The starting design is an 83-residue helical minibinder that lays helices 1 and 4 against a mostly loop-lined surface of its target, a YopX protein domain-containing protein from an unclassified Mesotoga.

Target sequence, possibly one domain of the protein: MPREKFGGRLIYWKTGPHSHTRNVPVVLFYESWDHVIGGHDEMYGREYEIMDVIDNPDKKAESWNPNANVYIKVNRTENLVISVVVDFEHEDFGYVKTAYGDDYYENDD

Starting binder: SQEELYQAQLLLIIVVHRLEGLGAQRAIIEAIVKTAESIADAYEKAGKTEASREILEVKSDYEKGNIDNHQAMRKINEVLNRQ

The two are predicted to dock like this:
């Protein structure tokens, strides 16, 4: 493997082809997960939900970084809108860069 | 090294994703089985006999059709993460 930067432990991944994830698998590295829960404690215990947001988002938004997309999904049960930032700098896979939740009220879109 | 094994798992995910898109079922099976064999051999040579046995059990379950492609790769990853 020529890319030691991306050789860490994996928590989860999705392998189905999706054009909204640029037709590559998306992985969640342990290091990224550590970053997420260290900065966004509302995300604790939601690693599978993060991958669901990526797989079945309500909305895809472009990031200021052209290598990244933001996937957004509302969790109406917990009144939370979840945003997952996926970086596609590597052409063979995307990786979760960060994720966070904000309070959701019914009239937000 | 353990880092090399993590990289082998990531490569397997990428390769299997591409092969699924091509419908190349035999190649998928070969990739998973050969990767499992390689990881098990590396653990055996490192004296991690239990980890090696666990990988070979995943390989056997997969070859018998007891688990699918994703389940096999997931279980391999779980063994890697416990080391």
């Amino acid at each position: 493997m020529p890319r030691e930067k991306f050789g860490g432990r994996l928590i989860y991944w999705k392998t189905g082809p999706h054009s909204h994830t640029r037709n590559v698998p998306v992985v969640l590295f342990y290091e990224s997960w550590d970053h997420v829960i260290g900065g966004h404690d509302e995300m604790y215990g939601r690693e599978y939900e993060i991958m669901d947001v990526i797989d079945n988002p309500d909305k895809k938004a472009e990031s200021w970084n052209p290598n990244a997309n933001v996937y957004i999904k509302v969790n109406r049960t917990e009144n939370l809108v979840i945003s997952v930032v996926v970086d596609f700098e590597h052409e063979d896979f995307g990786y979760v860069k960060t994720a966070y939740g904000d309070d959701y009220y019914e009239n937000d879109d | 090294s353990q880092e090399e094994l993590y990289q082998a798992q990531l490569l397997l995910i990428i390769v299997v994703h591409r092969l699924e898109g091509l419908g190349a079922q035999r190649a998928i099976i070969e990739a998973i089985v050969k990767t499992a064999e390689s990881i098990a051999d590396a653990y055996e040579k490192a004296g991690k006999t239990e980890a090696s046995r666990e990988i070979l059990e995943v390989k056997s379950d997969y070859e018998k059709g007891n688990i699918d492609n994703h389940q096999a790769m997931r279980k391999i990853n779980e063994v890697l993460n416990r080391q």

The structures here are computed, and every effect on binding is a model's judgment of the interface, not a measurement.

On binder helix 1, Tyr6 rests on the target's Gly7, Gly8 and Arg9, and Gln7 meets target Met1 and Gly7. Binder Leu10 sits against the nonpolar target residues Met1, Phe6 and Phe93. Binder Ile13 covers target Trp13 and Pro25, while Ile14 lies against target Asp92 and Phe93. Further along, binder His17 hydrogen bonds to the target backbone at Thr15 and Asn23, and Arg18 forms a salt bridge with target Asp92.

On helix 4, Met73 touches target Trp13 and Arg74 touches target Tyr12. Binder Asn77 and Asn81 both hydrogen bond to the backbone of target Leu10. This design is the first baseline, and any variant that beats the baseline replaces it.

## R18I and E20M

Changing R18I and E20M on helix 1 gives a large predicted loss. Binder Arg18 pairs with target Asp92 in the baseline, whereas Glu20 only grazes target Thr15. Isoleucine cannot form that salt bridge, which makes R18I the likelier cause. That remains an inference, because the changes come together and the model cannot place the variant reliably. Neither is kept.

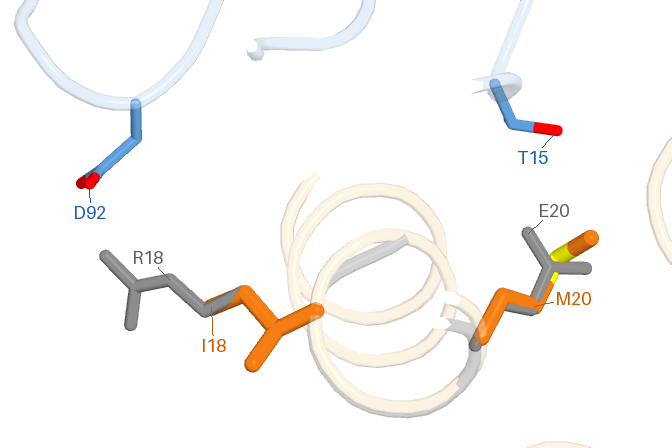
R18I and E20M laid onto the earlier pose near target Thr15 and Asp92, with old side chains in gray, new ones in orange and target residues in blue. Each close-up shows one of several predicted models, with close polar atoms joined by dashes; the text counts only contacts that most of the models share.

## Y6W and M73E

With Y6W and M73E, the binder comes out behind in the prediction. The tryptophan still lies on target Gly8 and Arg9 but gives up the tyrosine's contact with Gly7. On helix 4, Glu73 finds no lasting partner, where methionine rested on target Trp13. A carboxylate is a poor substitute for a greasy side chain against an indole ring, so either change could contribute. The starting design remains the baseline.

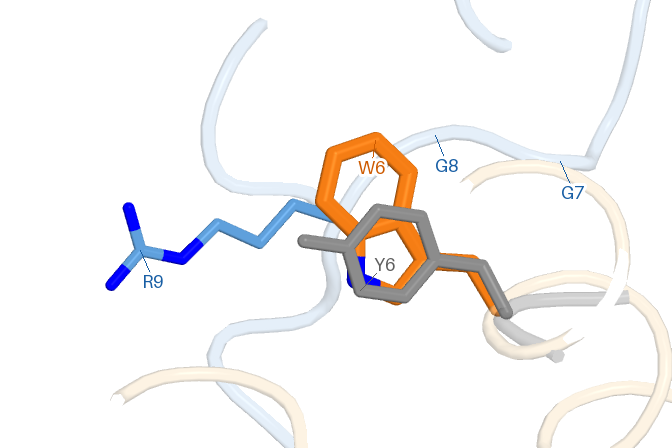
Y6W beside target Gly7, Gly8 and Arg9.

## Q9K and L11H

The pair Q9K and L11H is predicted to weaken binding greatly, and is dropped. Both helix 1 positions look peripheral: Gln9 brushes target Leu10 and Trp13, and Leu11 brushes target Met1. Added charge or polarity may be unwelcome beside these nonpolar residues, but such light contacts do not explain so large an effect, and the variant has no dependable pose to inspect.

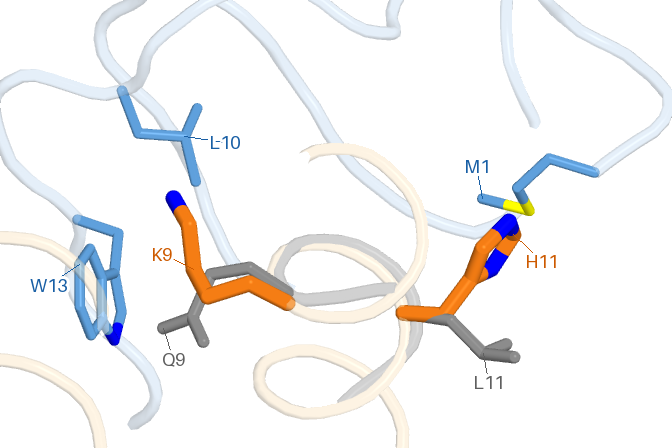
Q9K and L11H overlaid on the earlier pose, with target Met1, Leu10 and Trp13.

## Q7L and N81Y

Combining Q7L and N81Y gives a predicted gain. On helix 1, Leu7 reaches target Phe6, where glutamine lay on Met1 and Gly7. On helix 4, Tyr81 trades the asparagine's hydrogen bond to target Leu10 for a backbone hydrogen bond with Arg9, and spreads over target Arg9, Leu10 and Ile11. Binder Tyr6 also picks up a hydrogen bond to target Arg9.

Both changes plausibly cover more nonpolar surface than the amides they replace, though their shares cannot be separated. Both enter the baseline.

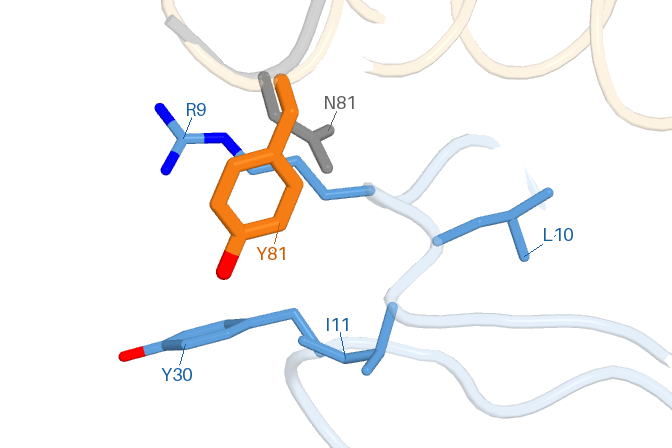
N81Y with target Arg9, Leu10, Ile11 and Tyr30.

## E3Q and R74Y

After E3Q and R74Y, predicted affinity rises. Binder Arg74 lies against target Tyr12 and Trp13 in the current baseline. Tyrosine keeps that packing and adds a hydrogen bond to the backbone of target Trp13. Near the start of helix 1, Gln3 skims target Arg3 and Gly7, where glutamate skimmed only Gly7. The new hydrogen bond is the most visible difference, but it is not tested alone. This variant becomes the baseline.

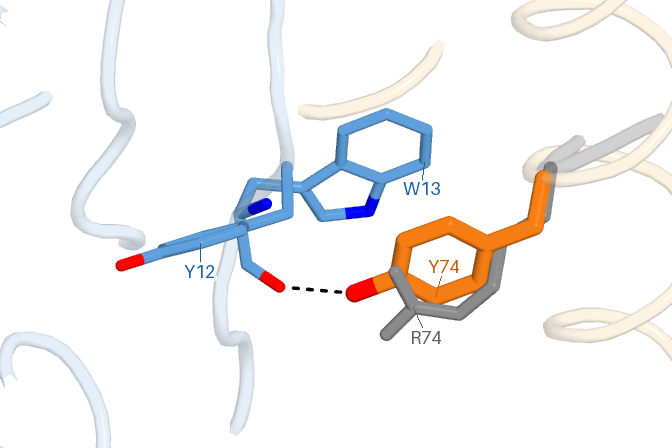
R74Y next to target Tyr12 and Trp13.

## L7I and I13S

The variant with L7I and I13S is far less likely to bind, by the model. In the baseline, binder Leu7 contacts target Met1 and Phe6, and Ile13 covers target Trp13 and Pro25. Serine would leave much of those rings uncovered, and isoleucine at position 7 moves the side-chain branch closer to the helix. Either could spoil the fit, though no convincing complex emerges to show how. The baseline stands.

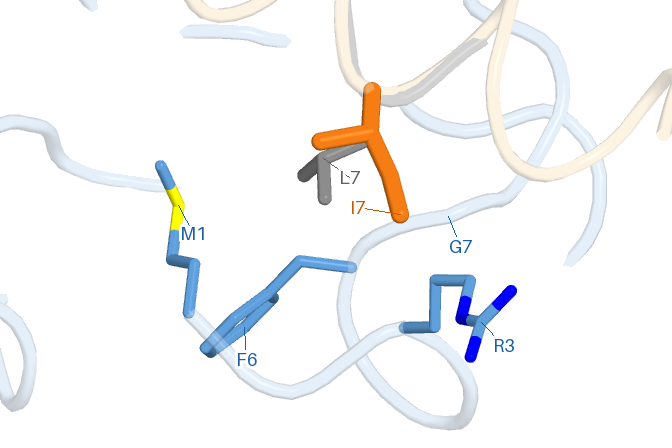
L7I placed on the earlier pose, among target Met1, Arg3, Phe6 and Gly7.

## E4D, L11M, R18K and Y74R

Together, E4D, L11M, R18K and Y74R come out ahead in the prediction. The helix 1 changes preserve their chemistry. Asp4 retains the salt bridge to target Arg3, Met11 stays on target Met1, and Lys18 keeps the salt bridge to target Asp92 while also packing against it.

Returning to Arg74 gives up the tyrosine's packing and hydrogen bond, leaving a faint touch on target Trp13. Elsewhere, binder Gln3 settles against target Arg3, and His17 gains a hydrogen bond to the backbone of target Asn23 while losing its packing on Thr15. Tyr74 is evidently dispensable in this combination, perhaps because helix 1 seats better. All four changes carry forward.

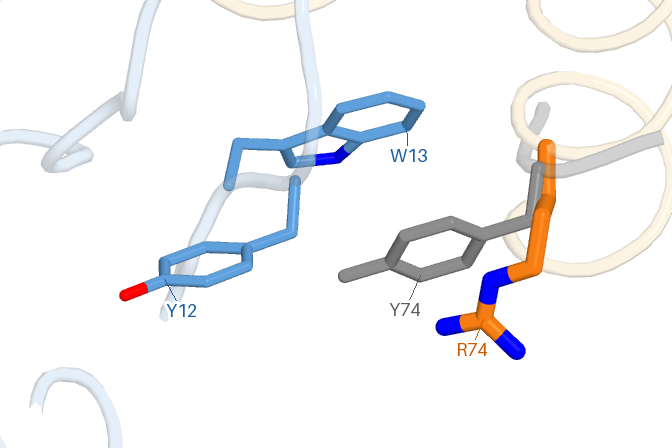
Y74R alongside target Tyr12 and Trp13.

## K18H and M73W

Predicted affinity falls sharply with K18H and M73W. Histidine is shorter than lysine and mostly uncharged at neutral pH, so it is unlikely to maintain the salt bridge to target Asp92. At binder position 73, a rigid, bulky tryptophan may not fit where flexible methionine meets target Trp13. Both ideas rest on the baseline contacts, since the variant's placement is uncertain. Neither change is adopted.

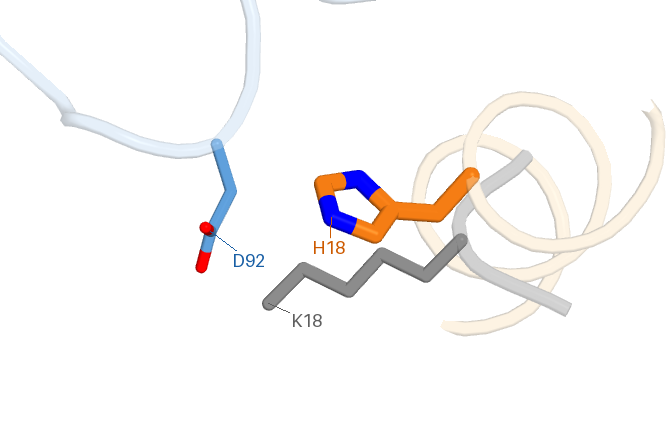
K18H superimposed on the earlier pose, beside target Asp92.

## Q9A and I13F

Introducing Q9A and I13F brings a large predicted loss, and the baseline stays. Binder Gln9 has little contact to lose, so suspicion falls on position 13, which faces target Trp13 and Pro25. Phenylalanine is nonpolar but larger and flatter than isoleucine. Alongside the serine variant, this suggests that shape matters here, although neither variant isolates the position or yields a trustworthy pose.

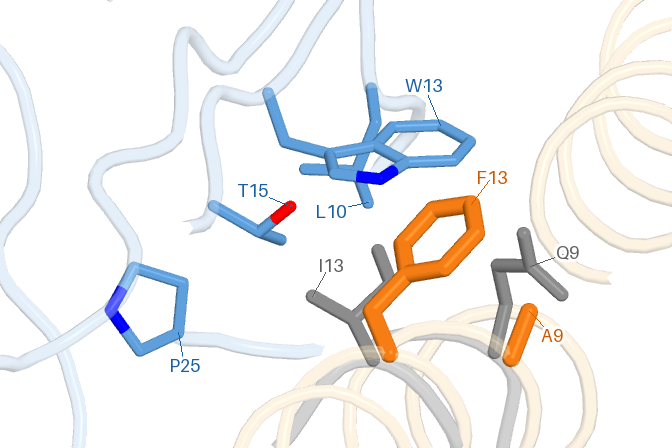
I13F and Q9A laid onto the earlier pose, with target Leu10, Trp13, Thr15 and Pro25.

## Y6H and N77E

Y6H with N77E comes out far behind in the prediction and is discarded. Histidine offers less surface than tyrosine to the target's Gly7 to Arg9 loop and may miss the hydrogen bond to Arg9. Binder Asn77 hydrogen bonds to the backbone of target Leu10 and leans on Trp13. Glutamate would remove a hydrogen bond donor there and add a charge. The model settles on no clear arrangement, so either helix could be responsible.

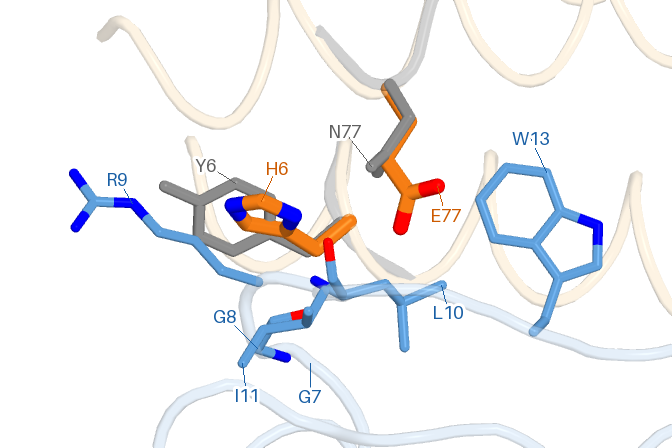
Y6H and N77E on the earlier pose, near target Gly7 through Ile11 and Trp13.

## D4R, Y6F, K18R and R74L

The set D4R, Y6F, K18R and R74L is predicted to weaken binding substantially. D4R puts a positive charge where an acid pairs with target Arg3, and Y6F removes the hydroxyl that probably bonds to target Arg9. These seem likelier causes than the others, since Arg18 bridges to target Asp92 in earlier baselines and Arg74 now makes little contact. No reliable pose confirms this reading, and the baseline is unchanged.

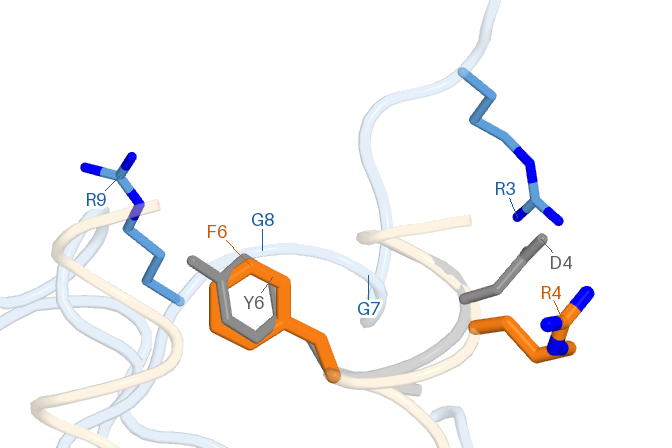
Y6F and D4R with target Arg3, Gly7, Gly8 and Arg9.

## L10A and R74N

With L10A and R74N, the design is much less likely to bind, by the model. Binder Leu10 sits in the middle of helix 1's contact face, against target Met1 and Phe93, and alanine would probably leave a gap there. Arg74 only grazes target Trp13, making it the weaker suspect. The variant cannot be positioned with confidence and is set aside.

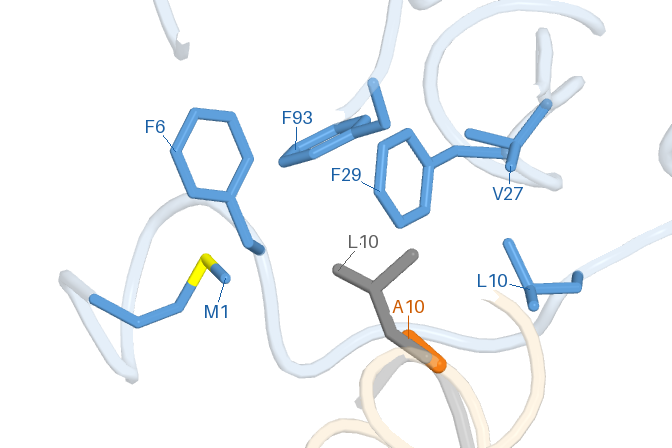
L10A overlaid on the earlier pose, among target Met1, Phe6, Leu10, Val27, Phe29 and Phe93.

## S1Y, L7Q, I13V and K18N

Making S1Y, L7Q, I13V and K18N produces a large predicted loss, so none is retained. Gln7 returns a polar group to the patch around target Met1 and Phe6. Val13 offers less bulk to target Trp13 and Pro25, and Asn18 has no charge to pair with target Asp92. Binder Ser1 hardly reaches target Arg3, so its replacement is harder to judge. Several losses may add up, but the modelled complex is too uncertain to tell.

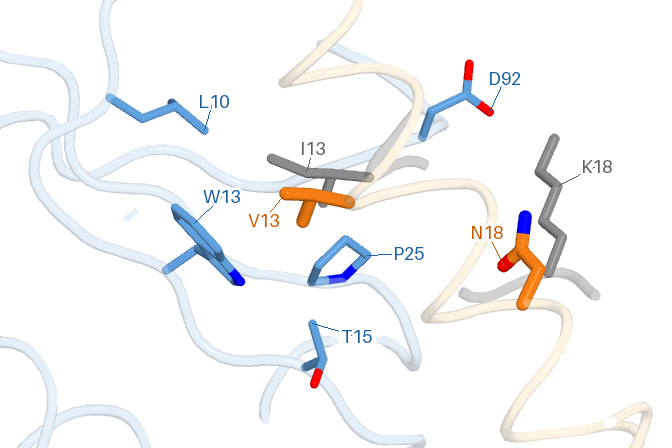
I13V and K18N with target Leu10, Trp13, Thr15, Pro25 and Asp92.

## M11L, I13L, H70Y and Y81I

For M11L, I13L, H70Y and Y81I, predicted affinity falls steeply. Most partners are preserved: Leu11 stays on target Met1, Leu13 on target Trp13 and Pro25, and Tyr70 on target Thr15. Ile81, however, keeps only its packing on target Arg9, losing the backbone hydrogen bond and the contacts with Leu10 and Ile11. Binder His17 also comes away from target Gly16.

The contacts point toward Y81I, though subtler differences in fit at the other positions may count too. The baseline holds.

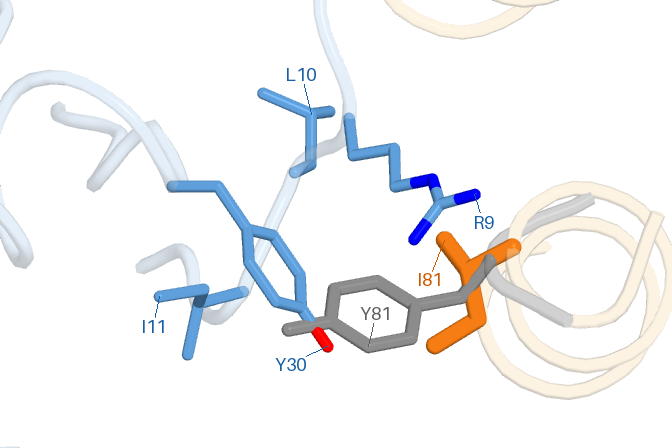
Y81I beside target Arg9, Leu10, Ile11 and Tyr30.

## D4W and L7E

D4W and L7E leave the binder far behind in the prediction, and neither is kept. Trp4 loses the aspartate's salt bridge to target Arg3, Glu7 loses the leucine's packing on target Met1, Arg3, Phe6 and Gly7, and neither finds a stable alternative. Binder Gln3 also stops packing against target Arg3, and Tyr6 loses its hydrogen bond to target Arg9. The start of helix 1 appears to loosen, with an acid at position 7 unable to stand in for the one at position 4.

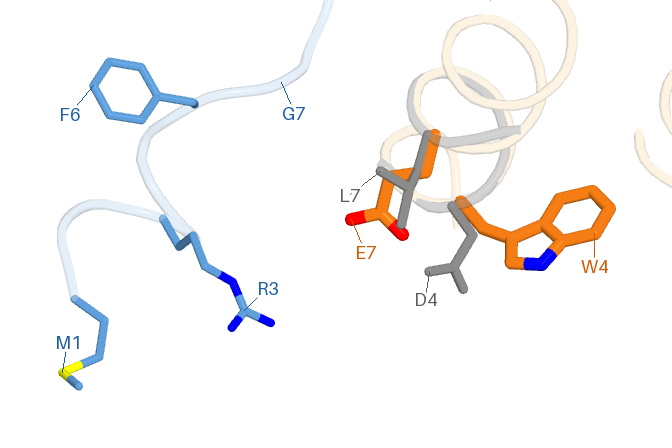
L7E and D4W near target Met1, Arg3, Phe6 and Gly7.

## Y6R, L7M, Q9V and K18N

Y6R, L7M, Q9V and K18N together are predicted to weaken binding greatly. Arg6 would replace an aromatic ring with a positive charge beside target Arg9, and Asn18 again removes the charge facing target Asp92. Met7 stays nonpolar and position 9 makes little contact, but without a credible pose neither can be cleared. The baseline is retained.

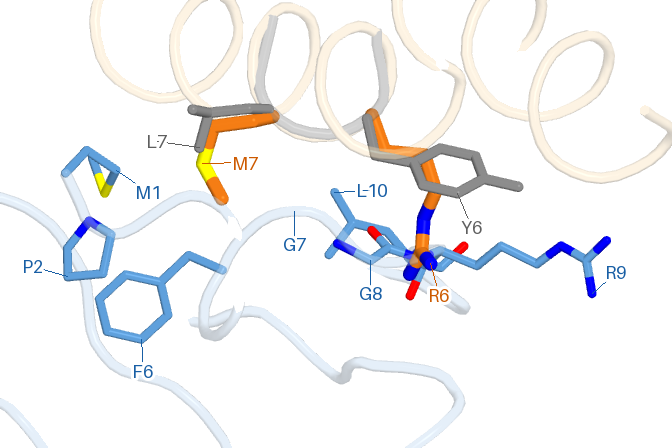
L7M and Y6R laid onto the earlier pose, with target Met1, Pro2 and Phe6 through Leu10.

## The resulting design

The best design is the baseline reached with E4D, L11M, R18K and Y74R. It comes out far ahead of the start in the prediction, with a confidently modelled interface. Its net changes are E3Q, E4D, Q7L, L11M, R18K and N81Y.

Final binder: SQQDLYLAQLMLIIVVHKLEGLGAQRAIIEAIVKTAESIADAYEKAGKTEASREILEVKSDYEKGNIDNHQAMRKINEVLYRQ

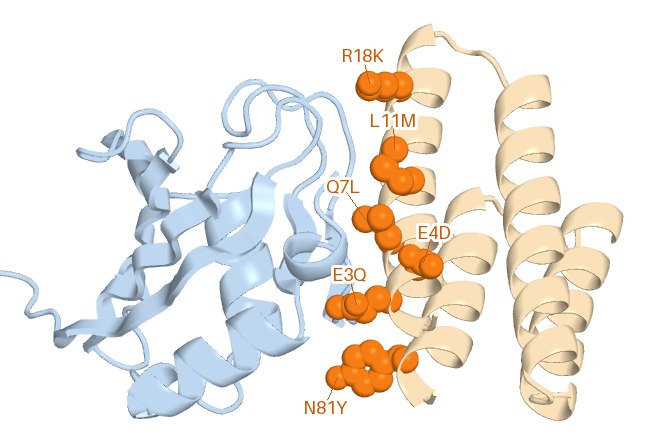
The whole final complex, with the target in pale blue, the binder in pale orange and side chains that differ from the start as orange spheres.

The predictions favor a nonpolar stripe along helix 1: Leu7, Leu10, Met11 and Ile14 over the target's Met1, Phe6 and Phe93 patch, and Ile13 against target Trp13 and Pro25. Complementary charges flank it, with an acid at binder position 4 for target Arg3 and lysine or arginine at 18 for target Asp92. Binder tyrosines at 6 and 81 combine packing with hydrogen bonds around target Arg9, while His17 and Asn77 bond to target backbone and Met73 rests on target Trp13. Binder position 74 accommodates either arginine or tyrosine.

Because every variant combines changes, the cautions about individual positions are inferences. On the binder, the predictions disfavor removing or reversing either flanking charge, making position 7 polar, shrinking Leu10, reshaping Ile13, replacing the tyrosine at 6 or 81, and putting acids at 73 or 77 beside target Trp13.